The starting design is a nanobody modelled against a fibronectin type-III domain-containing protein from Dactylosporangium matsuzakiense. Structures and outcomes throughout are predictions, and none has been measured.

Target sequence: MPSGLTATPRNAGTIRLTWTDNSGNESGFTVLNGAASRNAGANATSFDWDGLAPGTYMCFKVRAYNPSGVSAYTPTAQESWACATTAAV

Starting nanobody: QVQLQESGGGLVQAGGSLRLSCAVSGISSPVEMYYWYRQAPGKQRELVAIILLKGRSGYADSAKGRFTISRDNTKNTVYLQMDNLKPEDTAVYYCNAYYDDESYWGQGTQVTVSS

Modelled complex:
């Protein structure tokens, strides 16, 4: 399970997610915003979620996966999503 | 099965107000997170507002100060109060519920704001 997920606005269209990779055997990571998910590769510790409109508030979780299964999402508490707002234009 | 039913859309003059509702059925615990999204013709779907289980909320810049998201966990319903509506708010409004690690979408409700 990854840890320390942080969301930071990169620009008006992108939020950068960063985390600690606590696994050596993952195939990749799934980044989830509640409505959709996107994948990052093995050993990744960051992902840029692009395609967003300016001033967009969004919240995220992340988990690791491999052929045997998936980890829990982090953050684990229901109210503990990592959130950020894209920059204004 | 989890089902979402939006209501409250319609035609309104600029400066007017509407209140959207989205009722969720088929659940045994409160929804973890709701979104309101909207999509105008020829545009990408955009986030309007988000509300988490205990009421932490956020808004797109275009909605701040005019729209208020709220939820009633006893009715499993999320609301969007839209005040001071403008023609550029014309869109289909969708609710989305994140529940039990799955995402569910409503069918959308049309909001039309005339000048």
């Amino acid at each position: 399970m990854p840890s320390g997920l942080t969301a930071t606005p990169r620009n008006a269209g992108t939020i950068r997610l960063t985390w600690t990779d606590n696994s050596g055997n993952e195939s990749g990571f799934t980044v989830l915003n509640g409505a959709a998910s996107r994948n990052a590769g093995a050993n990744a510790t960051s992902f840029d979620w692009d395609g967003l409109a300016p001033g967009t508030y969004m919240c995220f979780k992340v988990r690791a996966y491999n052929p045997s299964g998936v980890s829990a999402y982090t953050p684990t508490a229901q109210e503990s999503w990592a959130c950020a707002t894209t920059a204004a234009v | 099965q989890v089902q979402l039913q939006e209501s409250g859309g319609g035609l309104v003059q600029a400066g007017g107000s509407l209140r959207l509702s989205c009722a969720v059925s088929g659940i045994s615990s409160p929804v973890e997170m709701y979104y309101w999204y909207r999509q105008a013709p020829g545009k990408q779907r955009e986030l309007v507002a988000i509300i988490l289980l205990k009421g932490r909320s956020g808004y797109a810049d275009s909605a701040k100060g005019r729209f208020t998201i709220s939820r009633d966990n006893t009715k499993n319903t999320v609301y969007l109060q839209m005040d001071n509506l403008k023609p550029e708010d014309t869109a289909v409004y969708y609710c989305n519920a994140y529940y039990d690690d799955e995402s569910y979408w409503g069918q959308g409700t049309q909001v039309t704001v005339s000048s």

Residues are numbered sequentially along each chain, without an antibody numbering scheme. The nanobody's CDR1 and CDR2 meet the target's Gln78, Glu79 and Trp81, while CDR3 and nearby framework residues cover the target loop from Asn33 to Ala35. The binder's Leu47 and Ile50 rest against the target strand bearing Tyr57.

The first step mutates Tyr35 to Val, Leu53 to Tyr and Ser103 to Asp, which is predicted to impair binding. Tyr35 and Ser103 originally hydrogen bond to the backbone of the target's Asn33 and Gly34, respectively. Valine cannot replace such a bond, and aspartate is a poor partner for a backbone carbonyl. The variant has no reliable pose, however, so the cause is uncertain.

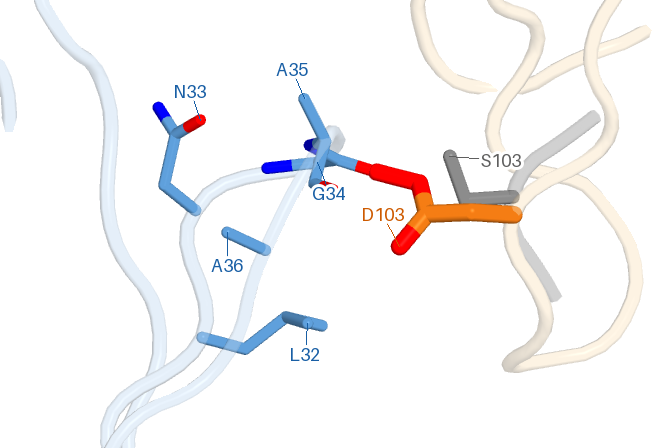
Ser103 to Asp beside target residues Asn33, Gly34 and Ala35, with the old side chain gray, the new one orange and the target blue. Each close-up shows one of several predicted models, with close polar atoms joined by dashes; the text follows the consensus of the predictions, so the two can differ.

With Arg56 to Lys and Asn96 to Lys, the modelled complex seems far more loosely bound. In the running best, Arg56 hydrogen bonds to the target's Glu79 backbone and Asn96 lies against its Ala35. A long, charged lysine may fit badly beside that alanine, but no dependable structure emerges to confirm it.

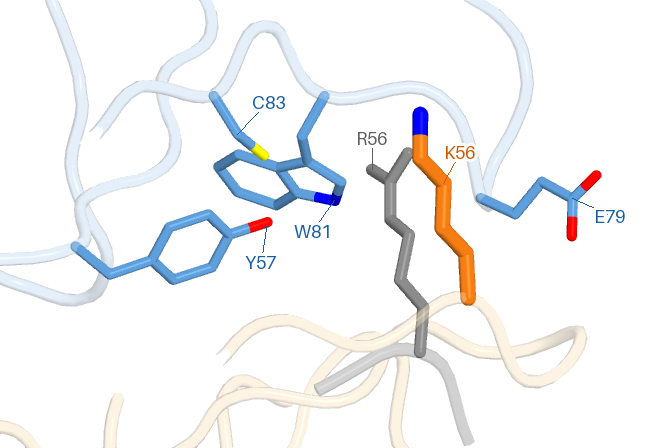
Arg56 to Lys near target residues Tyr57, Glu79 and Trp81.

The computed affinity conferred by Ile50 to Leu, Leu53 to Phe and Asp101 to Glu exceeds that of the running best. Leu50 keeps isoleucine's contacts with the target's Tyr57 and Cys59 and adds Met58, while Phe53 preserves those with Gln78 and Glu79. In CDR3, Glu101 forms a salt bridge to the target's Arg63, which the shorter aspartate did not. Either gain could contribute, and all three mutations are kept.

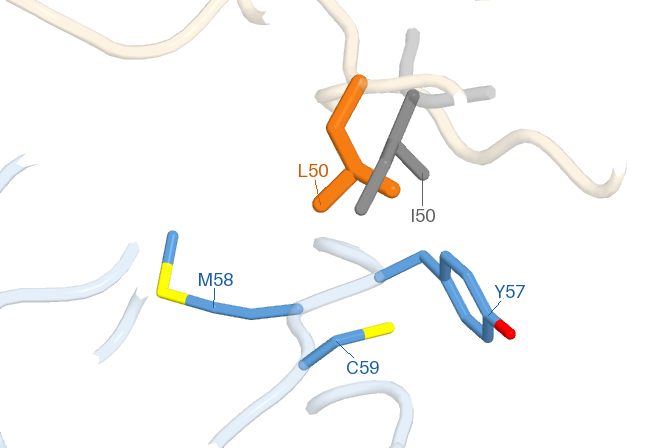
Ile50 to Leu beside target residues Tyr57, Met58 and Cys59.

Predicted affinity for the variant with Tyr35 to Asn and Ser103 to Thr goes up, and both are carried forward. Asn35 gives up tyrosine's hydrogen bond to the target's Asn33 and only grazes Gly34. Thr103 retains the bond to the Gly34 backbone and adds contact with Ala35, and framework Asp61 regains a backbone bond to the target's Gly55. The large ring at position 35 thus appears dispensable.

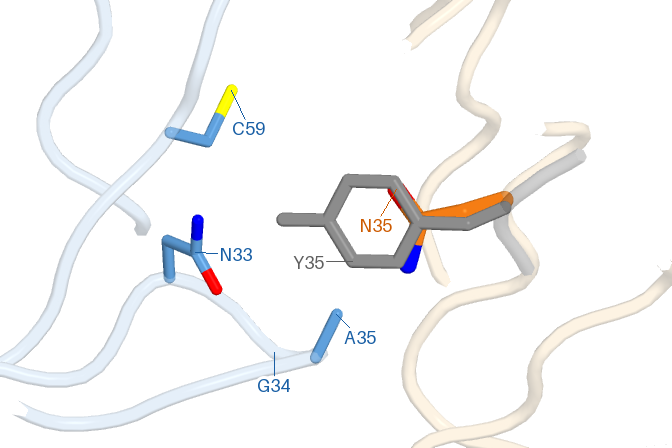
Tyr35 to Asn near target residues Asn33, Gly34 and Ala35.

Mutating Glu32 to Lys, Lys54 to Leu and Gly55 to Leu probably impairs binding greatly, according to the prediction. Reversing the charge at position 32 removes a salt bridge to the target's Lys61 and the contacts with Trp81. Leu54 still touches the target's Glu79 but loses the backbone bond, and Leu55 finds no stable partner. Both charge changes plausibly suit this surface poorly.

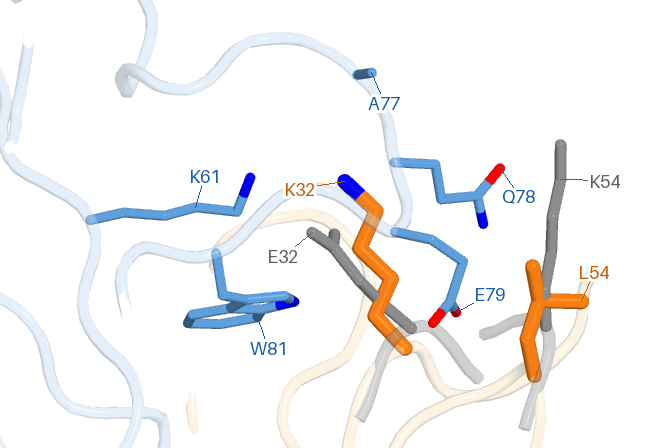
Glu32 to Lys and Lys54 to Leu near target residues Lys61, Gln78, Glu79 and Trp81.

With Leu50 to Ile and Leu52 to Met, the predicted complex seems much more loosely bound. Ile50 loses the target's Met58, whereas Met52 keeps Glu79 and Trp81 and also reaches Cys59. Such modest shifts do not readily explain so large a drop, though side-chain shape may matter in this hydrophobic patch.

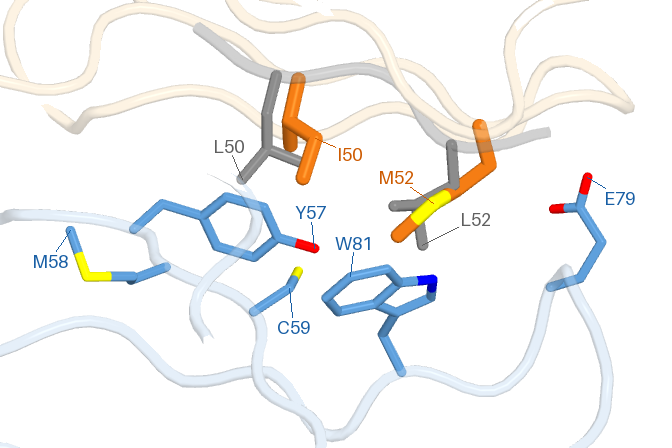
Leu50 to Ile and Leu52 to Met beside target residues Tyr57, Met58, Cys59 and Trp81.

The expected affinity conferred by Phe53 to Leu and Gly58 to Leu trails that of the running best by a wide margin, and the variant cannot be placed with confidence. The starting design accommodates Leu53 against the target's Gln78, so suspicion falls more on position 58. Glycine there brushes the target's Tyr57, perhaps leaving no room for leucine.

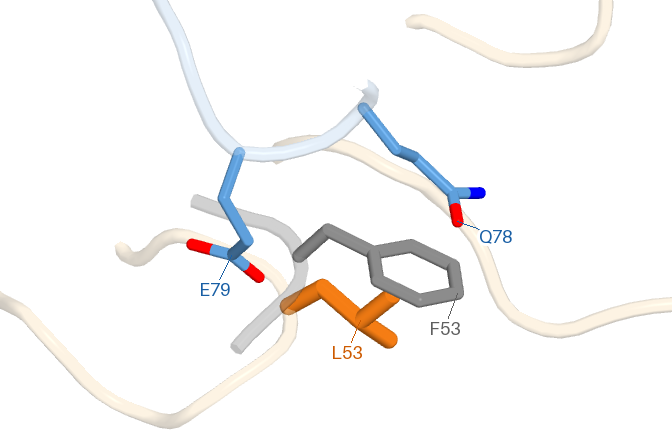
Phe53 to Leu beside target residues Gln78 and Glu79.

Predicted affinity for the variant with Tyr98 to Ala and Thr103 to Lys goes down sharply, again without a trustworthy pose. In the running best, Tyr98 spans the target's Leu32, Gly34 and Trp81, which alanine is too small to do. Lysine also removes the short hydroxyl side chain that bonds to the Gly34 backbone. Either loss could undermine CDR3.

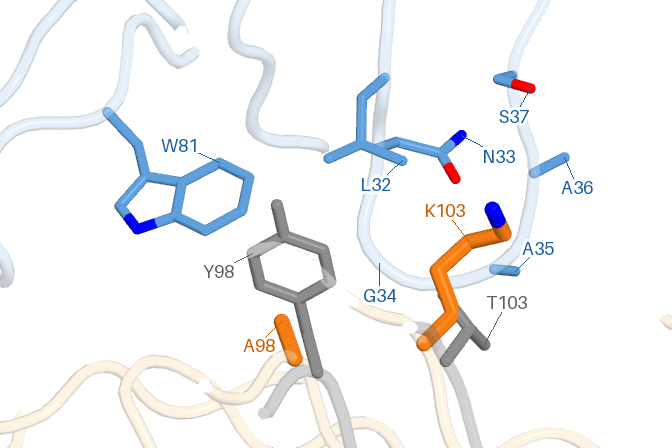
Tyr98 to Ala and Thr103 to Lys near target residues Leu32, Gly34, Ala35 and Trp81.

Mutating Phe53 to Tyr and Ser57 to Arg is predicted to improve binding, and the pair joins the running best. Tyr53 holds the target's Gln78 and Glu79 as phenylalanine did, and Arg57, like serine, only skims the target's Tyr57. These contacts leave the gain unexplained. Tyr53 also appears in the first step, so its value may depend on the accompanying mutations.

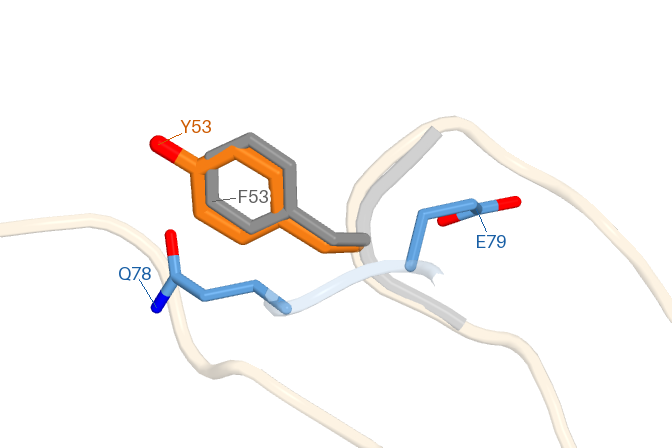
Phe53 to Tyr beside target residues Gln78 and Glu79.

With Arg56 to Lys and Arg57 to Asn, the modelled complex seems more loosely bound. Arg56 by now hydrogen bonds to the target's Tyr57, Glu79 and Trp81 and rests against Cys83, whereas Lys56 only grazes Tyr57 and Cys83. Position 57 stays peripheral. Charge alone therefore seems insufficient at position 56, where arginine offers more hydrogen-bond donors.

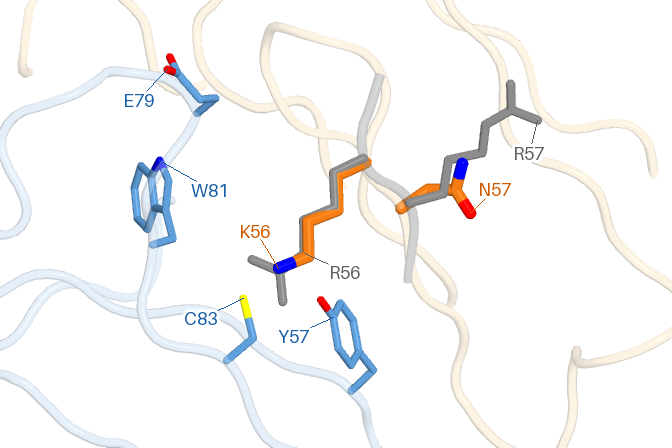
Arg56 to Lys and Arg57 to Asn near target residues Tyr57, Glu79, Trp81 and Cys83.

The computed affinity conferred by Lys54 to His and Arg56 to His falls far below that of the running best. Both positions lose their backbone bonds to the target's Glu79, and His56 keeps only the bond to Tyr57. The binder's Tyr53 also slips off Gln78. Shorter, largely neutral histidines may hold CDR2 less well beside an acidic residue.

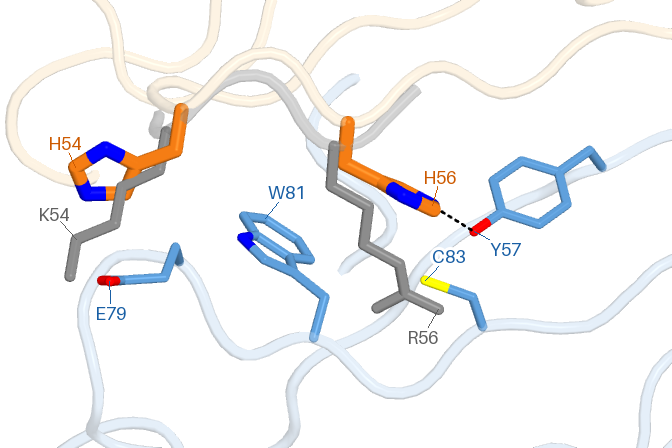
Lys54 to His and Arg56 to His near target residues Tyr57, Glu79 and Trp81.

Predicted affinity for the variant with Leu50 to Pro and Tyr59 to Lys goes down. Pro50 retains the target's Tyr57 but loses Cys59, and position 59 remains marginal. The salt bridge from Glu101 to the target's Arg63 also disappears, suggesting that the binder shifts, perhaps because proline distorts its strand.

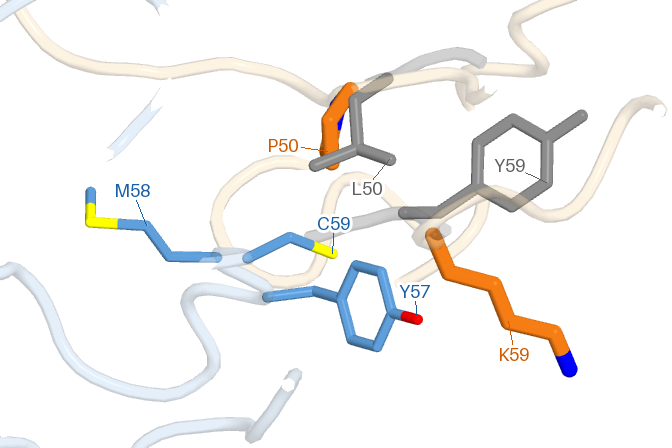
Leu50 to Pro and Tyr59 to Lys near target residues Tyr57, Met58 and Cys59.

Mutating Gly55 to Arg and Arg56 to Phe is expected to impair binding severely. Phe56 lies against the target's Tyr57 but keeps none of arginine's hydrogen bonds, and Arg55 makes no lasting contact. Both variants that replace the binder's Gly55 fare badly, so the loop may need its flexibility, although neither isolates the effect.

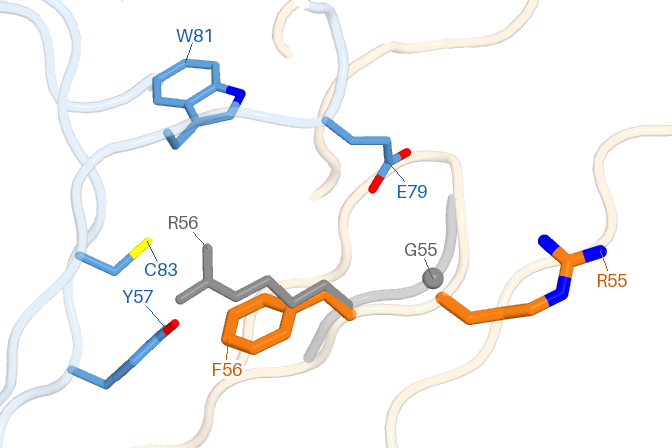
Gly55 to Arg and Arg56 to Phe near target residues Tyr57, Glu79 and Trp81.

With Tyr53 to His and Asn96 to Thr, the predicted complex seems far more loosely bound. His53 trades packing against the target's Gln78 for a hydrogen bond, while Thr96 still touches Ala35. Arg56 loses a backbone bond to Glu79 and its contact with Cys83. Despite small gains along the target's Gly34 and Ala35, CDR2 may be less well seated.

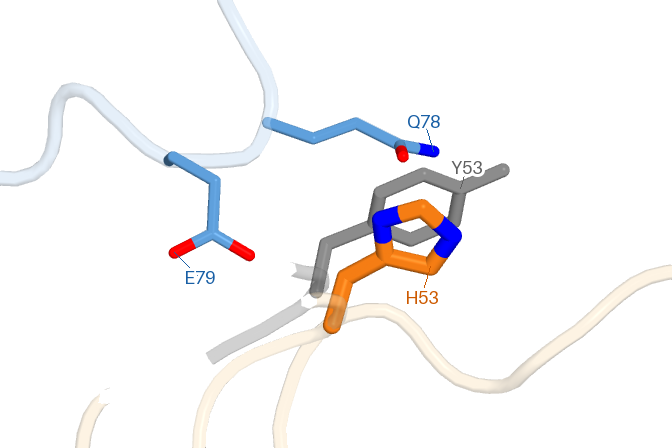
Tyr53 to His beside target residues Gln78 and Glu79.

The modelled affinity conferred by Met33 to Tyr and Tyr53 to Val lags far behind that of the running best, with no credible pose. A rigid ring may crowd the target's Trp81 where flexible methionine fits, and valine may be too short to cover Gln78.

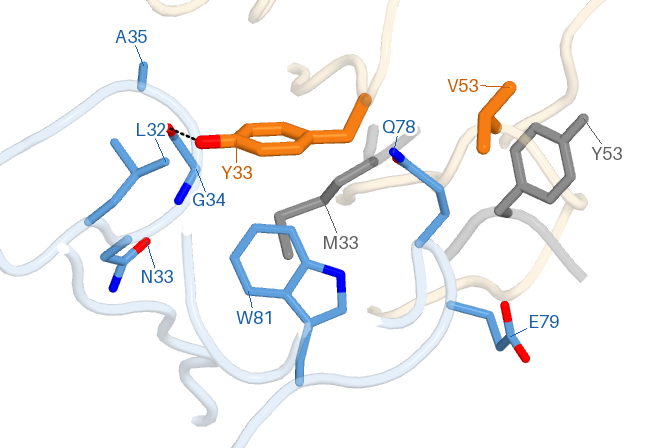
Met33 to Tyr and Tyr53 to Val near target residues Gln78, Glu79 and Trp81.

Predicted affinity for the variant with Glu32 to Asp and Thr103 to Ser goes up, and both are kept. Asp32 gives up the target's Lys61 and Trp81 but hydrogen bonds to Gln78. Ser103 bonds to the backbone of Ala35 as well as Gly34. These new bonds may outweigh the lost salt bridge and some lost CDR2 contacts, including those of Arg56 with Glu79 and Cys83.

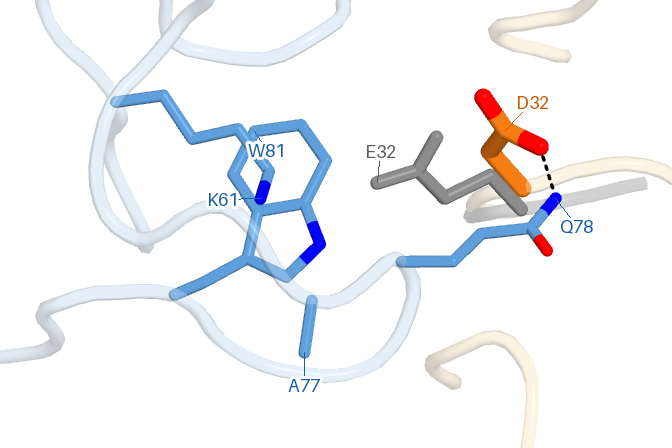
Glu32 to Asp near target residues Lys61, Gln78 and Trp81.

This variant is the best overall, with a confidently modelled interface and predicted binding far stronger than at the start. It differs from the starting nanobody by Asp32, Asn35, Leu50, Tyr53, Arg57 and Glu101.

Final nanobody: QVQLQESGGGLVQAGGSLRLSCAVSGISSPVDMYNWYRQAPGKQRELVALILYKGRRGYADSAKGRFTISRDNTKNTVYLQMDNLKPEDTAVYYCNAYYDEESYWGQGTQVTVSS

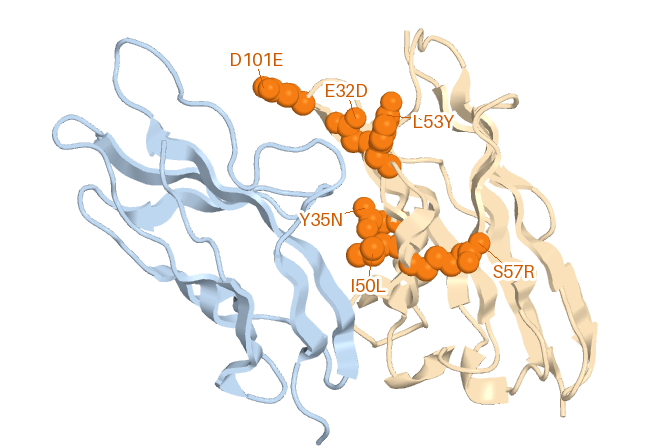
The whole final complex, with the target pale blue, the binder pale orange and side chains that differ from the start as orange spheres.

For this target, the predictions favor hydrophobic cover of Trp81 by the binder's Met33, Leu52 and Tyr98, and leucine at position 50 against the strand from Tyr57 to Cys59. The target's Gln78 suits an aromatic ring at position 53, preferably tyrosine, and an acidic residue at 32. Its Glu79 pairs with Lys54, and its Arg63 with Glu101. Its exposed backbone at Gly34 and Ala35 calls for a small hydroxyl side chain at 103, with Asn96 alongside. Arginine remains the preferred residue at 56, although it is not among the main contacts of the final model. Because mutations are tested in groups, the cautions are inferences: the predictions disfavor positive charge at 32 or 96, any charge at 103, bulk in place of the binder's Gly55 or Gly58, proline at 50, and small replacements for the rings at 53 and 98.